# Reading mutations in a minibinder for a universal stress protein

The target is a universal stress protein from Lactobacillaceae.

Target sequence: MEKYKKIMVGLDGSEQSRLALERAIELAKLAGANLLLVTVQNDAKFMAMSAGTTATYRMDPMIVEDSRKQIREFMEKCVDQVKQEGIPVDAKIYYGDSKTELAEKLPESEDIDLIVIGATGLNRIERVLIGSNTNYIVQNAKCDVIIVKDPADSE

Starting binder sequence: MSLSDEALDDLLALLQIFMRSLEDDDDDDDYYYVVYRGPDGTRFYFDVRVYREDGEVVLEVDPLSARVR

In silico complex, binder last:
Amino acid sequence: MEKYKKIMVGLDGSEQSRLALERAIELAKLAGANLLLVTVQNDAKFMAMSAGTTATYRMDPMIVEDSRKQIREFMEKCVDQVKQEGIPVDAKIYYGDSKTELAEKLPESEDIDLIVIGATGLNRIERVLIGSNTNYIVQNAKCDVIIVKDPADSE
Amino acid sequence: MSLSDEALDDLLALLQIFMRSLEDDDDDDDYYYVVYRGPDGTRFYFDVRVYREDGEVVLEVDPLSARVR
């Protein structure tokens, strides 16, 4: 069955998102799907931490730009990894809150059939009740969603 | 929480893809949370555990989480 033709993977540099990418690569191989890699990065967290440190400590634009360079380099490595597997791949980088892009806009505009994301710190029951970008996607996505949990989550 | 036969077949095919990706000598279980959209747009939620036992792949799907909001 070839239900999934284009799979979106949410990446934030965590181990959970790395696992999500690995599983999405295997899914794409088996289903014959293309991948779209999308960052799920909260740029505002870095800015809020910098601004909230001291009243005299201004946001350093070089710290923000260095973080964004690291995100670009990370995405390039992920794209290369997918290309090495022979899978057609595109990438999009979002800074800040991307939950509506992942859940609603991209699935519609890019014909995404499946979203694969990692679930940082999720417990089976408690995390379903807690608001997060993952929880927003679960509740609002216009396509199927698979959340990849840490295989070492033994309790 | 009744799934149509077509929707159930689609879900099982998706989960079988995960079964094929499971490594033979990996003792750890794989855990997934799956949101499946049925034909009428109804959302079903599944907790899924995948593991290998005696050379066979086993899927455990929690049907209580299949209820939709």
């Amino acid at each position: 069955m070839e239900k999934y033709k284009k799979i979106m993977v949410g990446l934030d540099g965590s181990e959970q998102s790395r696992l999500a990418l690995e599983r999405a690569i295997e899914l794409a191989k088996l289903a014959g799907a293309n991948l779209l890699l999308v960052t799920v990065q909260n740029d505002a967290k870095f800015m809020a931490m910098s601004a909230g440190t001291t009243a005299t400590y201004r946001m350093d634009p070089m710290i923000v730009e260095d973080s964004r360079k690291q995100i670009r380099e990370f995405m390039e490595k992920c794209v290369d990894q997918v290309k090495q597997e022979g899978i057609p791949v595109d990438a999009k980088i979002y800074y800040g809150d991307s939950k509506t892009e992942l859940a609603e806009k991209l699935p519609e505009s890019e014909d995404i059939d499946l979203i694969v994301i990692g679930a940082t710190g999720l417990n089976r029951i408690e995390r379903v009740l807690i608001g997060s970008n993952t929880n927003y996607i679960v509740q609002n996505a216009k396509c199927d969603v698979i959340i990849v949990k840490d295989p070492a989550d033994s309790e | 929480m009744s799934l149509s036969d077509e929707a159930l077949d689609d879900l099982l095919a998706l989960l079988q893809i995960f079964m094929r990706s499971l490594e033979d000598d990996d003792d750890d279980d794989d855990y997934y949370y799956v949101v499946y959209r049925g034909p009428d747009g109804t959302r079903f939620y599944f907790d899924v555990r995948v593991y290998r036992e005696d050379g066979e792949v086993v899927l455990e799907v929690d049907p209580l989480s299949a209820r939709v909001r």

All structures and binding outcomes here are computed predictions, not measurements.

## 1. D30E

How does predicted affinity change with D30E, in the binder's first strand? It holds steady. Glutamate keeps aspartate's salt bridge to target R23, so the extra length seems to matter little. The starting design remains the reference, the best so far.

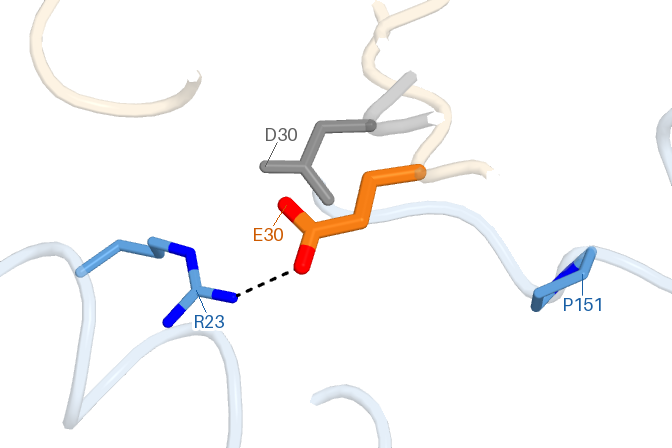
D30E near target R23 and P151, with the old side chain gray, the new one orange and target residues blue. Throughout, dashed lines are the polar contacts of just the one model drawn; the text counts only contacts that most of the models share.

## 2. D27R

If you tried D27R in a binder loop, what would you anticipate? A large predicted improvement, making this mutant the reference. Binder D27 had no stable contact, while arginine sits near the like-charged target R23, and binder D30 loses its salt bridge. That hardly explains a gain, but new contacts along the first helix may: binder L14 reaches target D144, I17 reaches target A31, and S21 forms a backbone hydrogen bond with target R23.

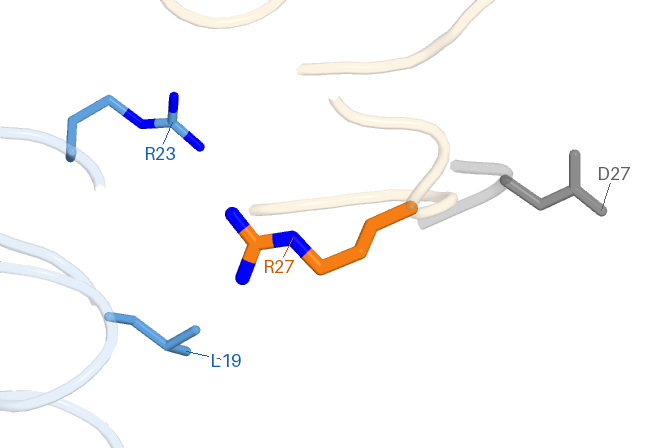
D27R with target L19 and R23.

## 3. S21A and E53R

What comes of pairing S21A in the first helix with E53R in the second strand? No meaningful shift in predicted binding, so the reference stays. Serine hydrogen-bonded with target R23 and rested against E26 and L27, whereas alanine only leans on R23. Binder position 53 makes no lasting contact either way.

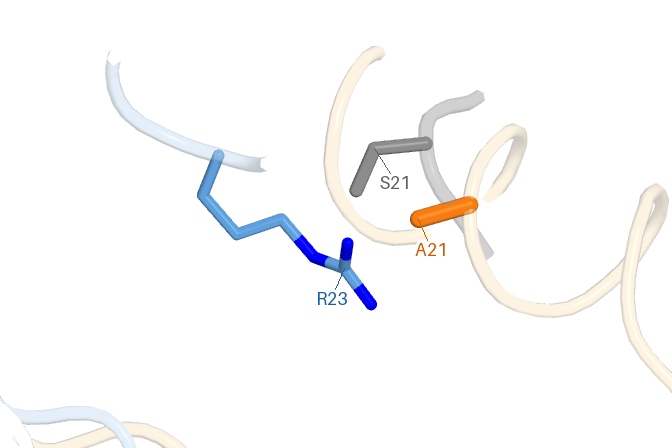
S21A beside target R23.

## 4. F18I and R27T

What do F18I in the first helix and R27T in the loop do to affinity? They lower it sharply in the prediction. Phenylalanine lay against target R23 and I146, but the smaller isoleucine reaches only I146. Threonine gains a hydrogen bond to R23, yet the three helix contacts that arrived with D27R vanish. Either mutation could be responsible, and neither is kept.

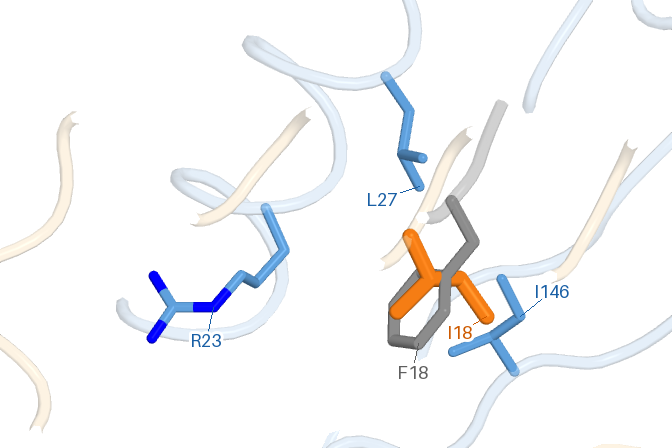
F18I with target R23, L27 and I146.

## 5. S21R and Y45W

Do S21R in the first helix and Y45W in the second strand affect binding? They seem to: predicted binding weakens, and both are dropped. Arginine loses serine's hydrogen bond with target R23 and brings a like charge beside it. Tryptophan covers target V138 as tyrosine did. Crowding or repulsion at binder position 21 is plausible, though not isolated.

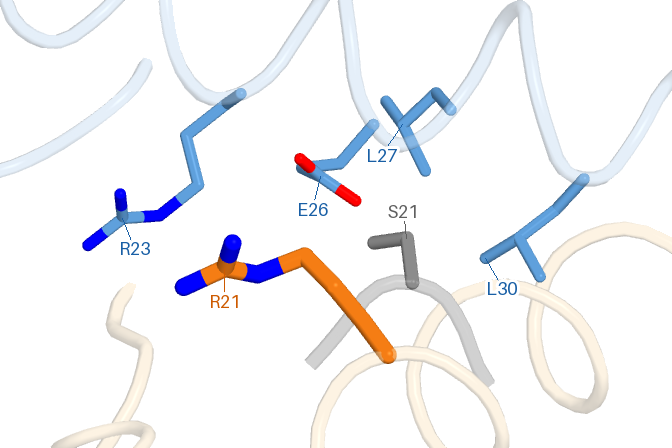
S21R among target R23, E26, L27 and L30.

## 6. R20E

Does R20E, in the first helix, impair binding or help it? Predicted binding is badly impaired, so arginine stays. Its long side chain lay against target L30, which glutamate no longer holds, and binder I17 loses target Y4 and A31. Arginine may help seat this stretch of helix.

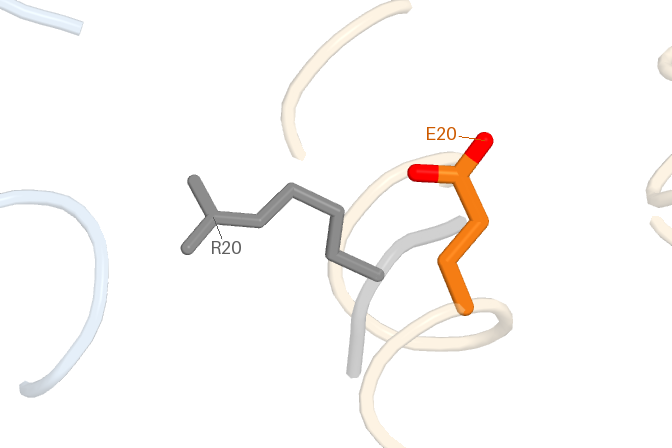
R20E, with no target residue close enough to be drawn.

## 7. D10N and L14V

How does predicted affinity respond to D10N and L14V, both in the first helix? It falls, and the reference stands. Neutral asparagine gives up aspartate's salt bridge to target K3. The shorter valine meets target L27 instead of K3 and D144, and the binder shifts position. The lost charge, the lost reach or both may be to blame.

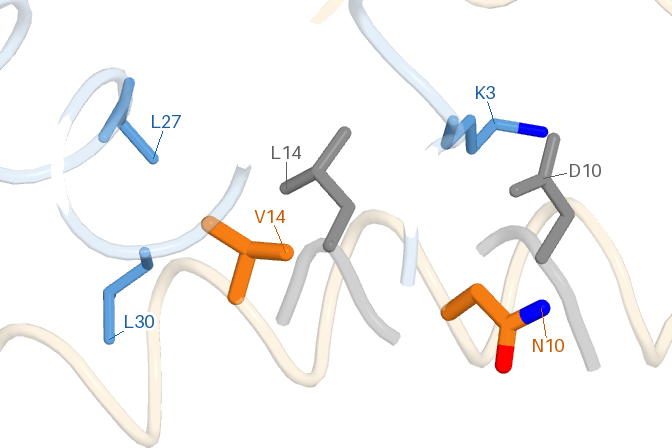
D10N and L14V with target K3, L27 and L30.

## 8. Y31E

What would you expect from Y31E in the first strand? Essentially no change in predicted binding, and it is not adopted. Glutamate keeps the backbone hydrogen bond and packing with target K149, trading tyrosine's contact with target S154 for a salt bridge to K149. The ring appears dispensable.

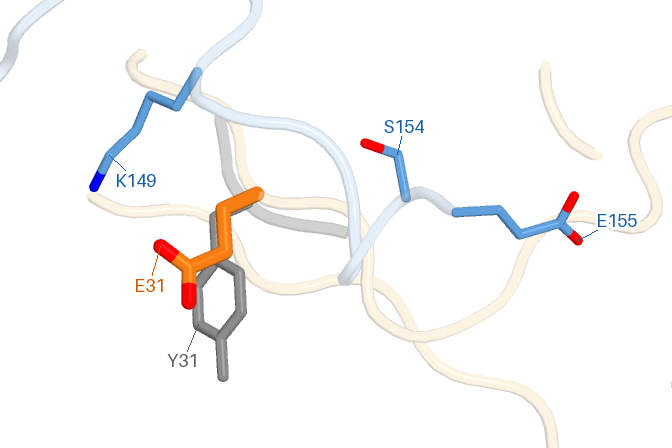
Y31E with target K149, S154 and E155.

## 9. V34N and D47E

What is the outcome of V34N in the first strand with D47E in the second? A steep reduction in predicted binding, so both are discarded. Valine only grazed target V145 and I146, and aspartate formed a salt bridge with target K149. The mutant cannot be placed reliably, leaving its contacts unknown. Asparagine suits strands less well than valine, but the two effects cannot be separated.

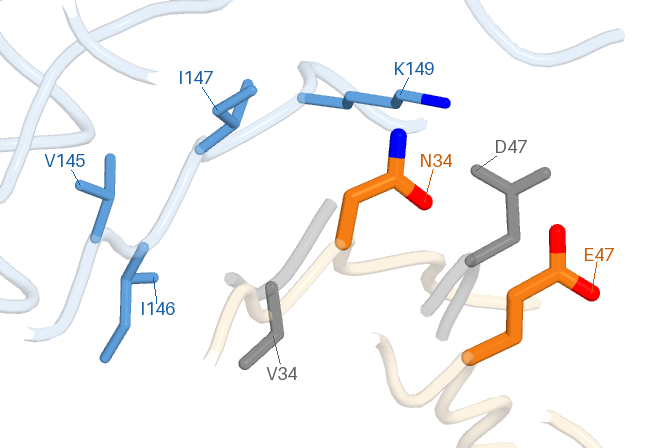
V34N and D47E with target V145, I146, I147 and K149.

## 10. V35I and R37K

What do V35I and R37K, both in the first strand, do to predicted affinity? Nothing meaningful, so the reference is unchanged. Isoleucine preserves valine's packing against target V138 and V145 and its backbone bond to V145. Lysine reproduces arginine's contacts with target K142, C143 and D144. Similar chemistry apparently does the same job.

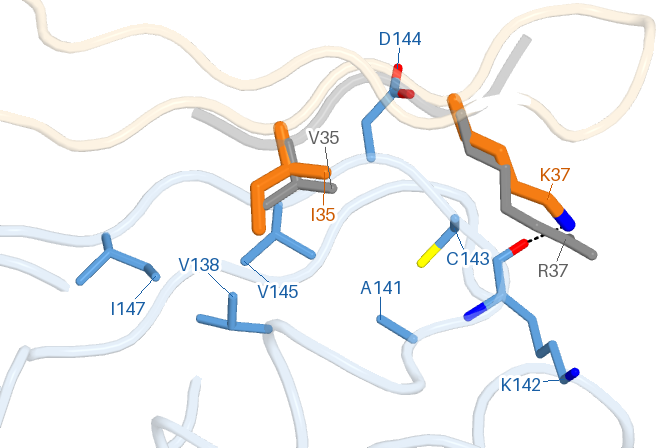
V35I and R37K with target V138, K142, C143, D144 and V145.

## 11. V35A

Does V35A, in the same strand, affect binding? It seems to: predicted binding weakens greatly, and valine is retained. Alanine keeps the backbone hydrogen bond to target V145 but no longer packs against V138 or V145, and binder R43 loses target N140. Since isoleucine was tolerated, this position probably needs hydrophobic bulk as well as backbone pairing.

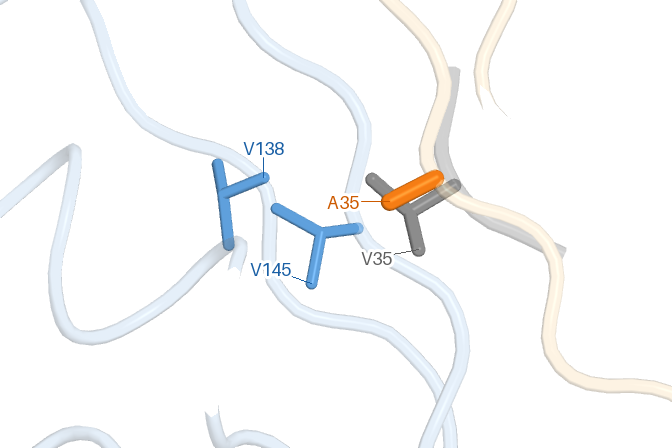
V35A facing target V138 and V145.

## 12. R20L

Does R20L, in the first helix, hurt binding or improve it? It severely hurts predicted binding and is rejected. Leucine might seem a natural partner for target L30, which arginine touched, yet no dependable binding arrangement emerges. With glutamate also faring badly, arginine's length or positive charge may matter.

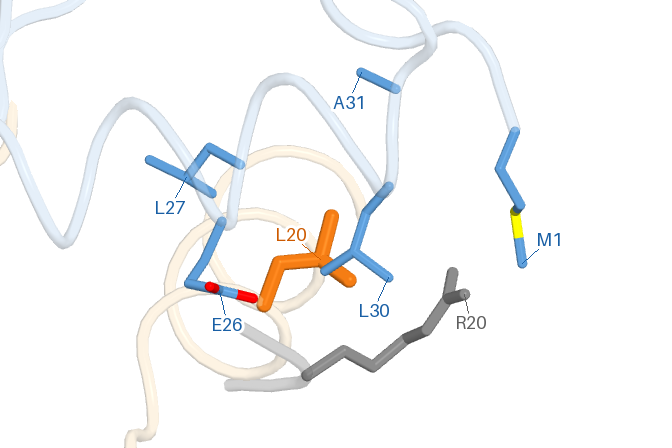
R20L, laid onto the reference pose, near target E26, L27, L30 and A31.

## 13. D29E and R69Q

How does predicted affinity change with D29E in the loop and R69Q at the binder's C-terminus? It rises, and this mutant becomes the reference. Neither position makes a stable contact with the target before or after, so the contacts offer no explanation.

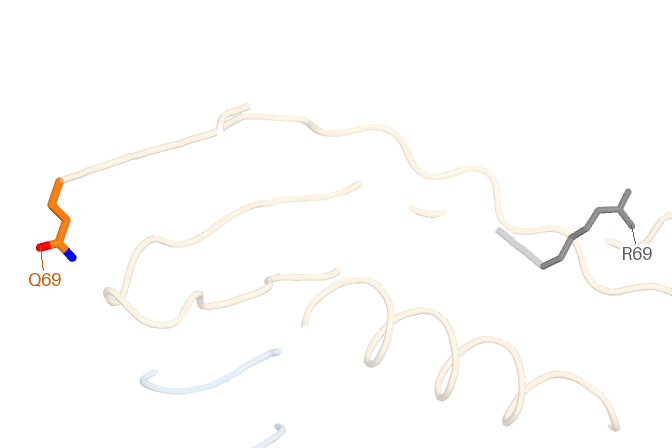
R69Q, with no target residue near enough to be drawn.

## 14. Y33L and R37L

If you put Y33L and R37L into the first strand, what would you anticipate? A predicted improvement, and both enter the reference. L33 keeps tyrosine's backbone bond and packing with target I147 while exchanging target K149 for the hydrophobic V138. L37 loses arginine's hydrogen bond to target A141 but retains K142, C143 and D144. Better nonpolar packing, or less positive charge near target K142, may contribute, but neither mutation is tested alone.

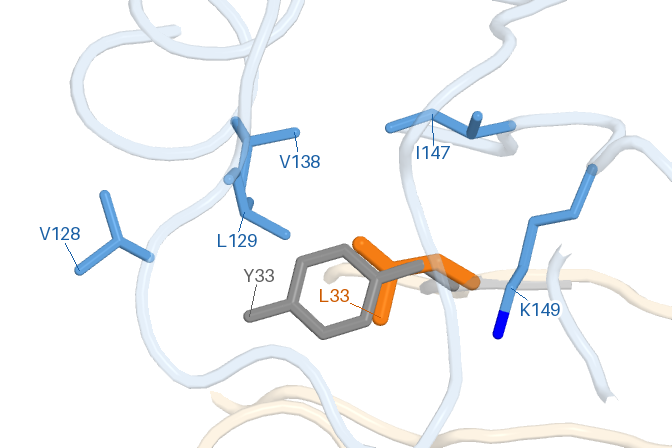
Y33L with target V138, I147 and K149.

## 15. Y36H

What is the binding outcome of Y36H in the first strand? A large predicted reduction, so tyrosine stays. It only brushed target D144, yet the histidine mutant has no reliable placement on the target. So light a contact does not explain the loss; tyrosine may support the binder's own fold.

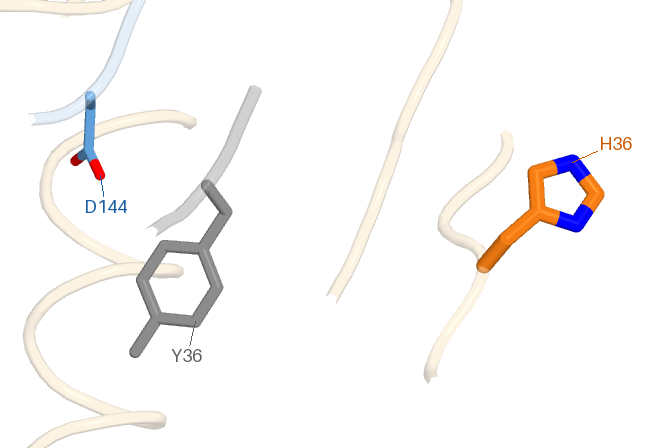
Y36H, laid onto the reference pose, near target D144.

## 16. Y31P and G38A

What do Y31P and G38A, both in the first strand, do to predicted affinity? They lower it, and neither is carried forward. Proline keeps a backbone hydrogen bond and packing with target K149 but touches target P151 in place of S154. Binder position 38 holds no steady contact as glycine or alanine.

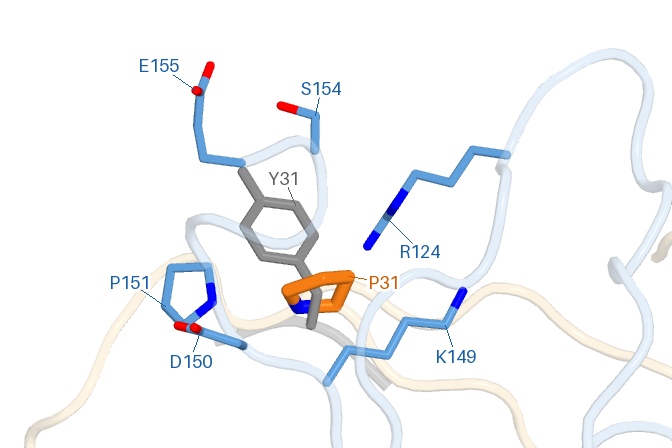
Y31P with target K149, P151 and S154.

## 17. Y31P

Does Y31P affect binding on its own? It seems to: predicted binding weakens without G38A, and the reference stays. Proline again swaps target S154 for P151, and binder R27 loses target L19. Glutamate was tolerated here, so the likelier problem is proline's rigid backbone and missing amide hydrogen, which suit strand pairing poorly.

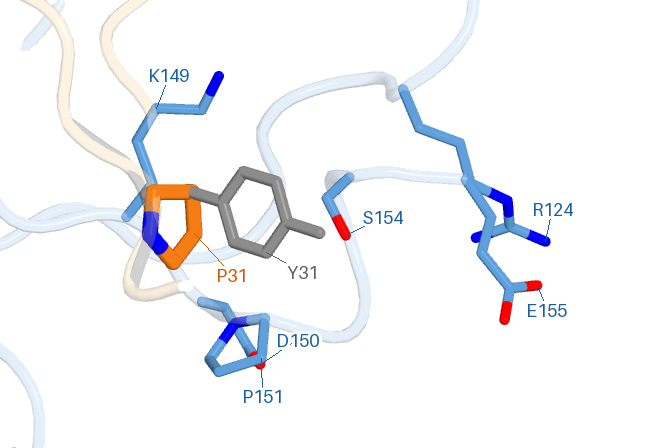
Y31P alone, near target K149, P151 and S154.

## 18. I17L and D25T

Do I17L in the first helix and D25T in the loop impair binding or aid it? They impair predicted binding and are set aside. Leucine touches the same target residues as isoleucine: Y4, L27, L30 and A31. Threonine loses aspartate's salt bridge and only skims target R23. The lost charge pair is the more visible suspect, though leucine's shape could also matter.

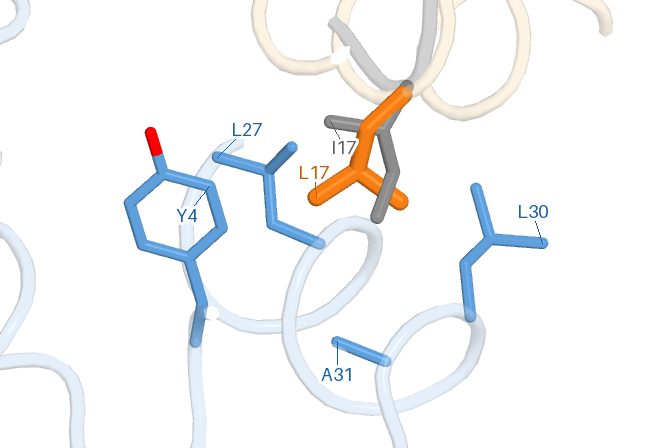
I17L against target Y4, L27, L30 and A31.

## 19. Y31P and Y36H

How does predicted affinity change when Y31P and Y36H are combined in the first strand? It falls steeply, and the reference stands. The binder's tyrosines contacted target K149 and S154 and, lightly, D144. The mutant has no trustworthy placement, as with Y36H alone.

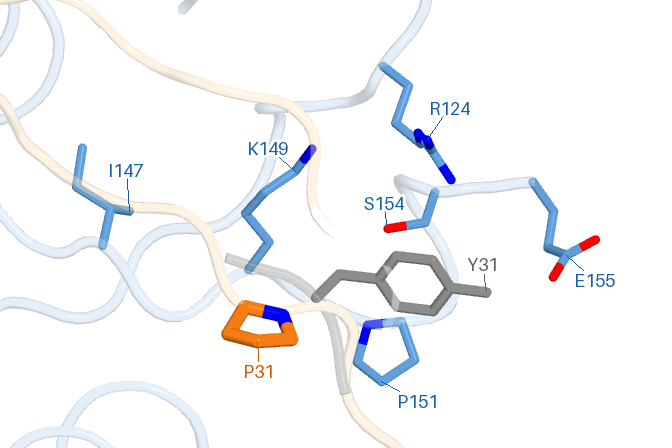
Y31P, laid onto the reference pose, near target I147, K149, P151 and S154.

## What this target wants

The best design is mutant 14, carrying D27R, D29E, Y33L, R37L and R69Q. It is predicted to bind far better than the start, with a confidently modelled interface.

Its sequence: MSLSDEALDDLLALLQIFMRSLEDDDRDEDYYLVVYLGPDGTRFYFDVRVYREDGEVVLEVDPLSARVQ

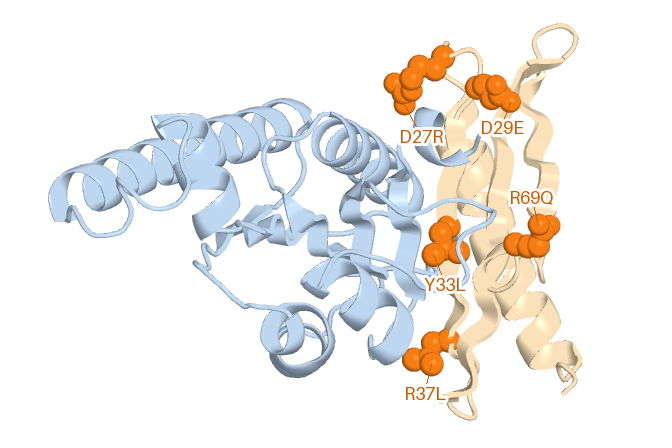
The whole final complex, with the target pale blue, the binder pale orange and side chains that differ from the start as orange spheres.

The predictions favor a binder strand paired with the target's D144 to K149 strand through the backbones of binder positions 31, 33, 35 and 37. Position 35 needs a branched hydrophobic side chain, leucines at 33 and 37 do well together, and 31 accepts tyrosine or glutamate. From the second strand, binder R43, Y45 and D47 meet target Q139, V138 and K149, respectively.

Alongside, the predictions favor a helix presenting hydrophobic L14, I17 and F18 to the surface around target Y4, L27, L30 and I146, with a small residue at 21 and arginine at 20. Binder D10 and D25 pair with target K3 and R23, though their value is not isolated. Binder R27 gives the largest predicted gain, and in the best design it touches target L19 and forms a salt bridge with E22.

The predictions argue against proline at binder position 31, alanine at 35, histidine at 36, and glutamate or leucine at 20. They also call for caution with V34N and D47E together, and with shrinking binder residues 14 or 18.